Student: A tryptophan in a loop stands out at this site on the target, a DNA-directed DNA polymerase from Acidobacteriota, possibly just one domain of it.

The target sequence is MARIAIEIEKLKLFAGDRKVTADDIASLVPDAQATTIFALVNALGRGHRTEALQILDTLSREGEYMPLALTFLATQFRMALAAREAGLRSASQIQGHFNKLGARIWPERARQIEQTVQAFPKAKLERAVVRLFEADRSLRDARPDDRIVMEEMILALTT

The starting minibinder is SKSERILERRVRRAIEKFKRGEITEEQLENRVFFLLDFFQMHGLASDEALDRAYEAYREAVNS

This is the structural model for those sequences.
Amino acid sequence: MARIAIEIEKLKLFAGDRKVTADDIASLVPDAQATTIFALVNALGRGHRTEALQILDTLSREGEYMPLALTFLATQFRMALAAREAGLRSASQIQGHFNKLGARIWPERARQIEQTVQAFPKAKLERAVVRLFEADRSLRDARPDDRIVMEEMILALTT
Amino acid sequence: SKSERILERRVRRAIEKFKRGEITEEQLENRVFFLLDFFQMHGLASDEALDRAYEAYREAVNS
């Protein structure tokens, strides 16, 4: 219990922390890698460890910049957790909720968030957000190697 | 702006691949909303630029 409360507090400190630069934009993954990131979200939601690790191998082979990939994964799970905590059940409700907060999202994006809400129980969403925050911190510290950080995150989320 | 030109170019390329049958509609959707979400969240594109990109996507999938 105290450990979970501490982990939730780390989430609050993480929000708004990462700064995106023009160099980050230039390193944006080609179109195939964007699809691969969403495939990873799905594999994590299904608890398919082998598939998730294979997808990670694909990201590594394609030269994906792991801190940026983590940023997108973390955003996906944070939005899903916020939707779950607000009691939102449909893509339409999710879209309306975030639009009221000034975060413009489209119907297709709201459906993607809804899919993650449906694939993960609340406790799993909470753990995912914490694990992704920890992975992001480790990548910033350049220790351990990016592949190891990502593998440990996948193993933790597919247990 | 430079970031807005990047957004427009990448969305156009994804649409062109979809029209050529090189990617599926699901793959197009994933690529487009990855880009729209990223550029909006980090303040890299105006609302007008985001609207143009979204409308181009909608036209492509509805044609």
């Amino acid at each position: 219990m105290a450990r979970i409360a501490i982990e939730i507090e780390k989430l609050k400190l993480f929000a708004g922390d990462r700064k995106v630069t023009a160099d980050d934009i230039a390193s944006l993954v080609p179109d195939a890698q964007a699809t691969t990131i969403f495939a990873l979200v799905n594999a994590l939601g299904r608890g398919h460890r082998t598939e998730a690790l294979q997808i990670l191998d694909t990201l590594s082979r394609e030269g994906e910049y792991m801190p940026l990939a983590l940023t997108f994964l973390a955003t996906q799970f944070r939005m899903a957790l916020a939707a779950r905590e607000a009691g939102l059940r449909s893509a339409s409700q999710i879209q309306g909720h975030f639009n009221k907060l000034g975060a413009r999202i489209w119907p297709e994006r709201a459906r993607q968030i809804e899919q993650t809400v449906q694939a993960f129980p609340k406790a799993k969403l909470e753990r995912a957000v914490v694990r992704l925050f920890e992975a992001d911190r480790s990548l910033r510290d350049a220790r351990p190697d990016d592949r190891i950080v990502m593998e440990e995150m996948i193993l933790a989320l597919t247990t | 702006s430079k970031s807005e030109r990047i957004l427009e170019r990448r969305v156009r390329r994804a649409i062109e691949k979809f029209k050529r049958g090189e990617i599926t509609e699901e793959q197009l959707e994933n690529r487009v909303f990855f880009l729209l979400d990223f550029f909006q969240m980090h303040g890299l594109a105006s609302d007008e630029a985001l609207d143009r990109a979204y409308e181009a996507y909608r036209e492509a999938v509805n044609s």

How does it sit against that tryptophan?

Tutor: Its second and third helices pack around that residue, the target's Trp106. All structures and binding changes here come from computer predictions rather than measurements.

Student: Gain, loss or no change from Y54R, in the binder's third helix?

Tutor: A predicted loss. Tyr54 packs on the target's Trp106 and hydrogen-bonds to its Glu108. Arginine still reaches Trp106 and forms a salt bridge with Glu108, but the binder's Phe34 and Met41 each lose a packing contact. Charge pairing apparently cannot make up for the ring.

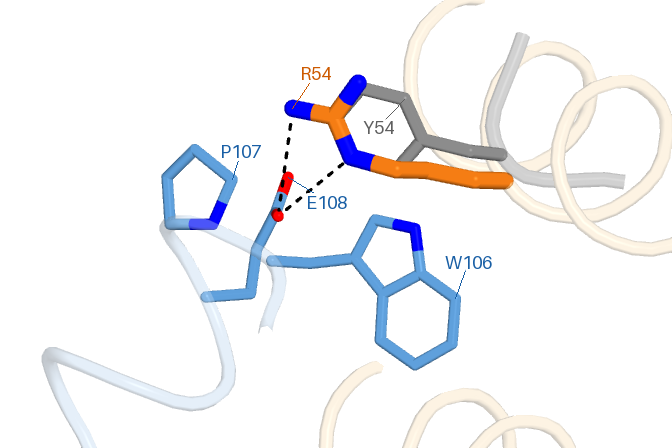
Y54R beside the target's Trp106, Pro107 and Glu108, with the old side chain gray, the new one orange and target residues blue. These views use one predicted model apiece and draw its polar contacts as dashes; the text follows the consensus of the predictions, so the two can differ.

Student: If F34Q were made in the second helix, would binding suffer?

Tutor: No, it is predicted to hold steady. Phe34 packs on the target's Ala34, Ile37, Phe38 and Phe72, and glutamine keeps only Phe72. However, the binder shifts and finds new contacts with the target's Asp23, Ala26 and Pro30, which may compensate. The starting design remains the running best.

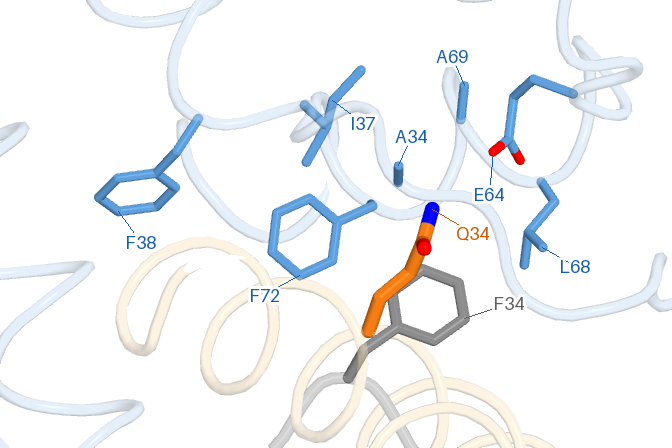
F34Q with the target's Ala34, Ile37, Phe38 and Phe72.

Student: Does I6K, in the first helix, show enhanced affinity over the running best?

Tutor: No, predicted affinity is comparable. Ile6 packs on the target's Ile25, whereas lysine only grazes its Ala26 and Ser27. That hydrophobic contact seems dispensable, though the replacement is not kept.

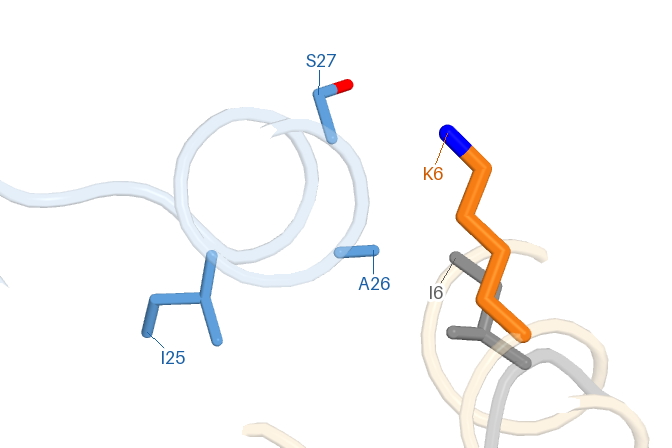
I6K near the target's Ile25, Ala26 and Ser27.

Student: Gain, loss or no change from F33M?

Tutor: A predicted gain, and this design becomes the running best. Phe33, in the second helix, packs on the target's Trp106 and Glu108. Methionine keeps both and adds Arg109. A flexible hydrophobic chain may fit among them better than a rigid ring.

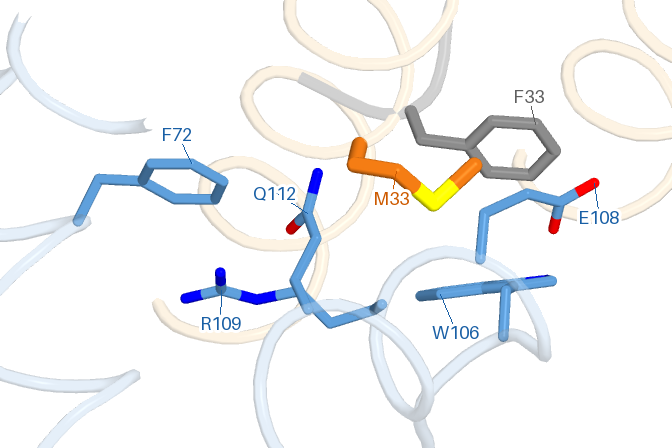
F33M among the target's Trp106, Glu108 and Arg109.

Student: If K17E were added in the first helix, would binding suffer?

Tutor: No, modelled binding actually improves, so the running best now carries F33M and K17E. Lys17 pairs with the target's Asp31 in the starting design, but has no steady partner once Met33 is present. Glutamate lies near Asp31, where like charges should repel, so its own contacts do not explain the gain. Elsewhere, the binder's Glu29 takes over from Asn30 in hydrogen-bonding to the target's Gln112, and Asn30 bonds to the target's Asn42.

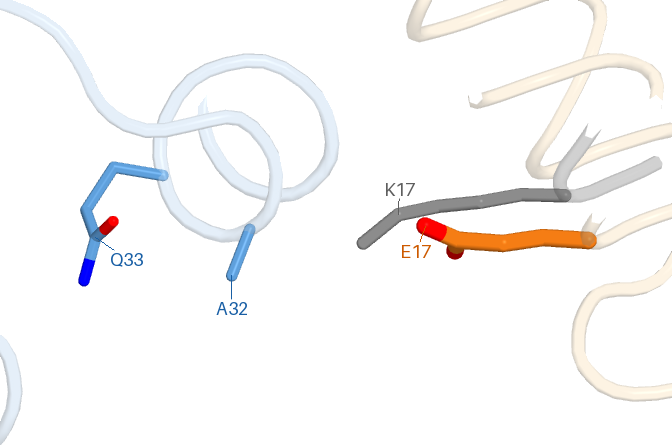
K17E with the target's Ala32 and Gln33.

Student: Does Y54E show enhanced affinity over the running best?

Tutor: No, predicted affinity is greatly diminished. Tyr54 now packs on the target's Trp106, Pro107 and Glu108, and hydrogen-bonds to Glu108. Glutamate packs on and hydrogen-bonds to Trp106 and pairs with the target's Arg104, but abandons Pro107 and Glu108. The new polar bonds seem a poor trade for tyrosine's broad coverage.

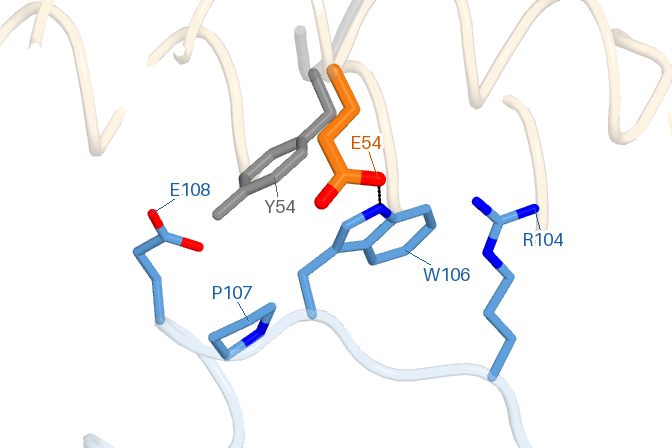
Y54E with the target's Arg104, Trp106, Pro107 and Glu108.

Student: Gain, loss or no change from R10Q, in the first helix?

Tutor: A large predicted loss. Arg10 hydrogen-bonds to the target's backbone at Ala26 and Val29 and forms a salt bridge with its Asp31. Shorter, uncharged glutamine merely packs on the target's Pro30, and the binder's Arg13 also loses its bridge to Asp31. Arginine's ability to donate several hydrogen bonds probably anchors this helix.

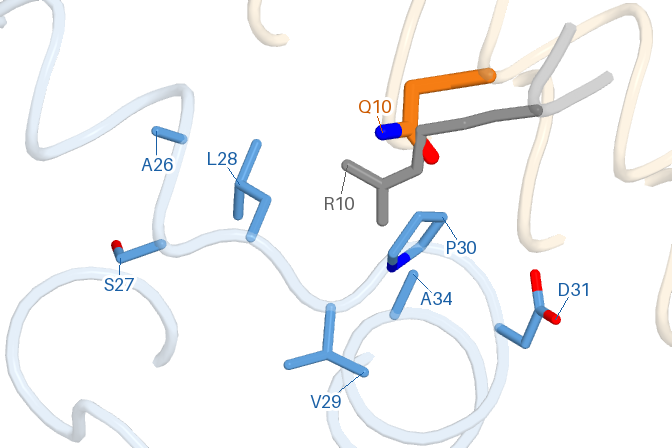
R10Q near the target's Ala26, Val29, Pro30 and Asp31.

Student: If Y54R were made again, now alongside Met33 and Glu17, would binding suffer?

Tutor: Yes, the prediction is that it suffers badly. Arginine retains packing on the target's Trp106 and Pro107 and turns the hydrogen bond with Glu108 into a salt bridge. With so much preserved, the contacts hardly explain the size of the drop, though a rigid ring may fit more snugly.

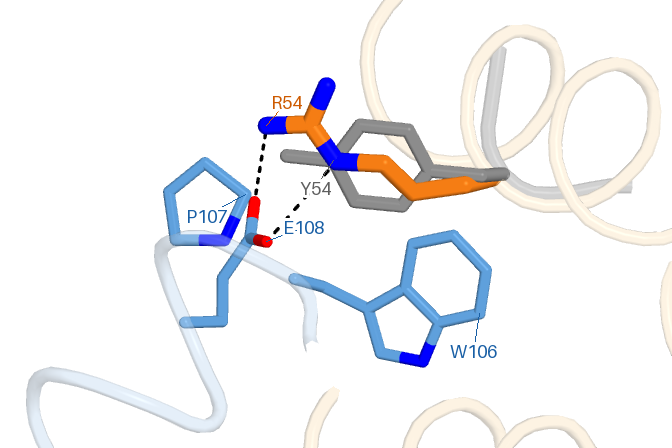
Y54R against the target's Trp106, Pro107 and Glu108.

Student: Does R31K, in the second helix, show enhanced affinity over the running best?

Tutor: No, computed affinity is diminished. Arg31 packs and forms a salt bridge with the target's Asp31, and hydrogen-bonds to its Thr35. Lysine just brushes both. The charge is unchanged, so arginine's reach and branched tip are probably what count.

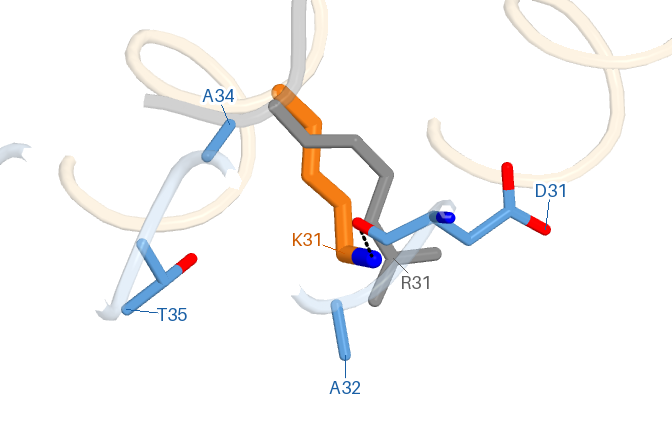
R31K beside the target's Asp31 and Thr35.

Student: Gain, loss or no change from E26Q, in the same helix?

Tutor: Essentially no predicted change, and it is not kept. Glu26 forms a salt bridge with the target's Arg46 but also sits near its negatively charged Glu51. Glutamine has neither interaction and only skims the target's Asn42. Losing an attraction and a repulsion together may even out.

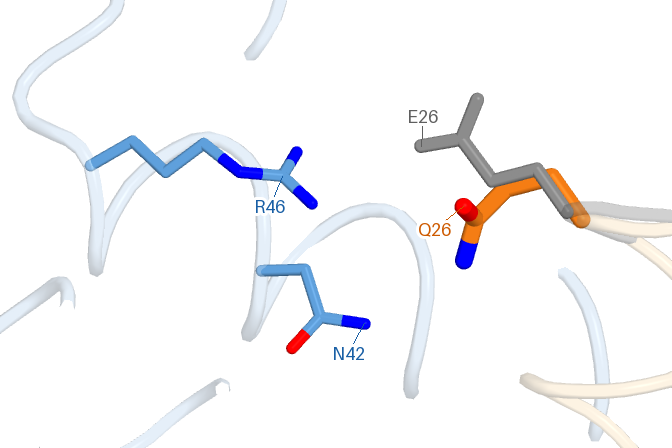
E26Q near the target's Asn42 and Arg46.

Student: If K2Y were made at the start of the first helix, would binding suffer?

Tutor: Yes, it is expected to suffer. Lys2 packs on the target's Asp23, while tyrosine makes only glancing contact with its Ala22. A positive, flexible chain may suit that acidic neighbor better, though contacts also change far from the replacement.

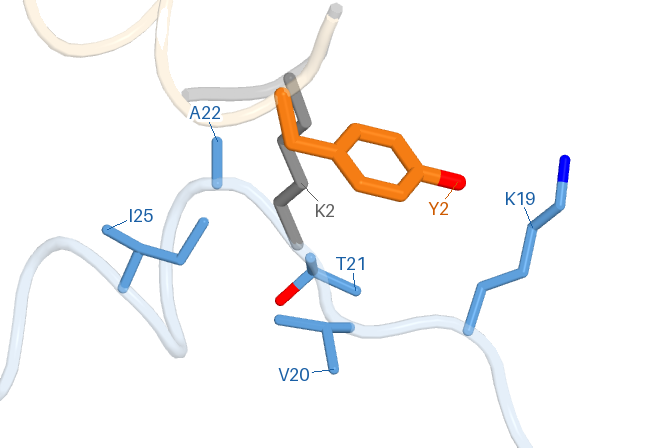
K2Y near the target's Thr21, Ala22 and Ile25, with the old binder laid onto the new pose.

Student: Does M33K show enhanced affinity over the running best?

Tutor: No, predicted affinity is greatly diminished. Met33 packs on the target's Phe38, Trp106 and Glu108. With lysine, the binder cannot be placed with confidence, so there are no reliable new contacts to compare. Burying a charge between aromatic rings is a plausible cause, since phenylalanine and methionine both fit here.

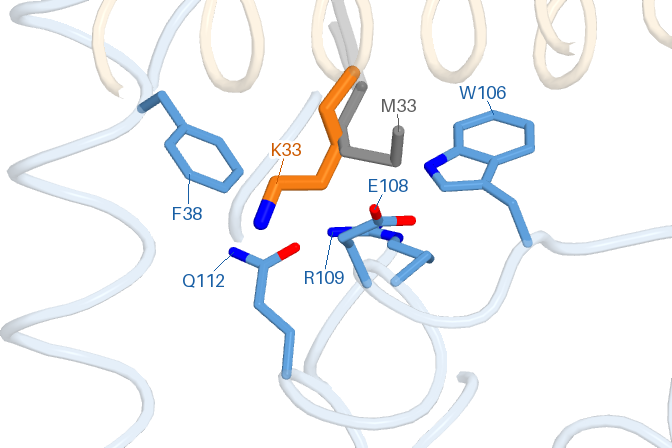
M33K with the target's Phe38, Trp106 and Glu108.

Student: Gain, loss or no change from N30V, in the second helix?

Tutor: A large predicted loss. Asn30 packs on the target's Phe38 and hydrogen-bonds to its Asn42. Valine touches both, but its side chain cannot form that bond, and the binder's Glu29 loses its bond to the target's Gln112. This spot seems to need a polar group, and valine is also a rather poor helix former.

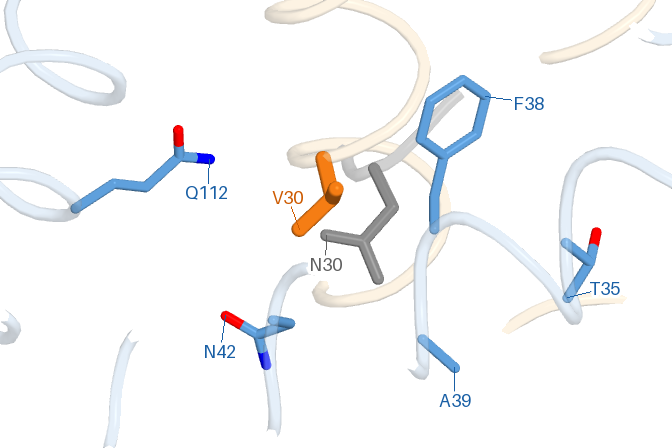
N30V beside the target's Phe38, Asn42 and Gln112.

Student: If I6L were made, would binding suffer?

Tutor: Yes, modelled binding suffers. In the running best, Ile6 hardly reaches the target's Asp23. Leucine packs on the target's Ala26, which alone does not explain a loss. The cost may lie farther off, where the binder's Glu26 and Glu29 lose their bonds to the target's Arg46 and Gln112.

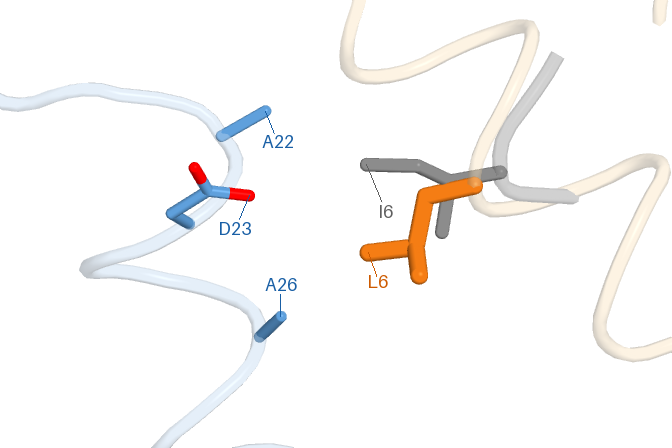
I6L near the target's Ala22, Asp23 and Ala26.

Student: Does F34A show enhanced affinity over the running best?

Tutor: No, computed affinity is greatly diminished. Phe34 now packs on the target's Val29, Ala34, Ile37, Phe38, Leu68 and Phe72. Alanine touches only Phe38, probably leaving this hydrophobic pocket unfilled. Glutamine is tolerated here in the starting design, but it is larger than alanine and comes with a shifted pose.

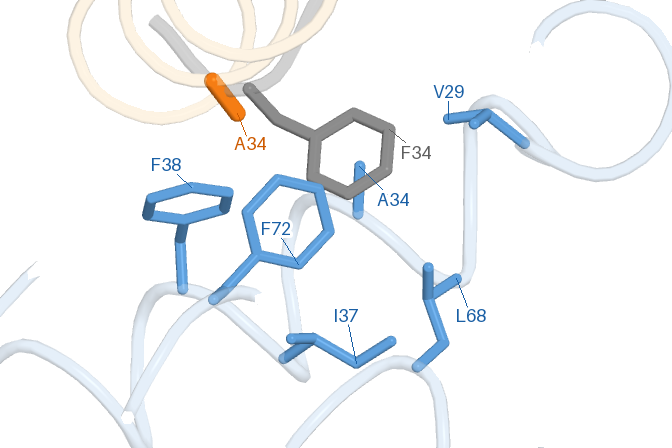
F34A among the target's Val29, Ala34, Ile37, Phe38, Leu68 and Phe72.

Student: Gain, loss or no change from Y54L?

Tutor: A large predicted loss. Leucine packs on the target's Trp106 but gives up tyrosine's contacts with Pro107 and Glu108, including the hydrogen bond. Since arginine and glutamate also do worse, the combination of ring and hydroxyl seems to matter.

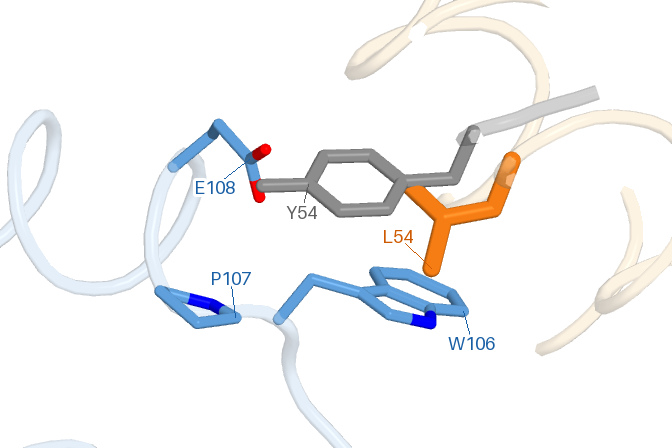
Y54L against the target's Trp106, Pro107 and Glu108.

Student: Which design is best overall?

Tutor: The one carrying F33M and K17E, which has a confidently modelled interface and is predicted to bind far better than the start.

Its sequence is SKSERILERRVRRAIEEFKRGEITEEQLENRVMFLLDFFQMHGLASDEALDRAYEAYREAVNS

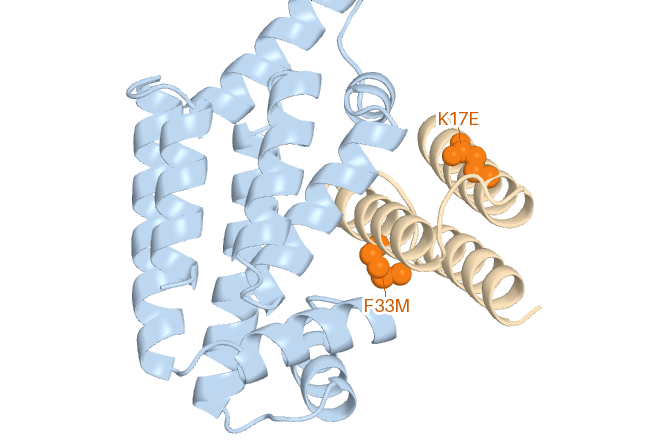
The final complex, with the target pale blue, the binder pale orange and the side chains that differ from the start as orange spheres.

Student: So what does this target want from a binder?

Tutor: The predictions favor hydrophobic packing flanked by well-placed hydrogen bonds. Around the target's Trp106, they favor flexible, nonpolar methionine at binder position 33 and tyrosine at 54. The pocket by the target's Phe38 and Phe72 suits the binder's Phe34, although glutamine is tolerated in a shifted pose. The target's Asp31 calls for arginines at binder positions 10 and 31, and its Asn42 for asparagine at 30. Glutamate is favored at binder position 17 for unclear reasons, while 26 accepts glutamate or glutamine.

In the binder, the predictions argue against lysine at 33, alanine at 34, valine at 30, shortening either arginine, or trading Tyr54 for a charged or aliphatic chain. Tyrosine at 2 and leucine at 6 are also disfavored.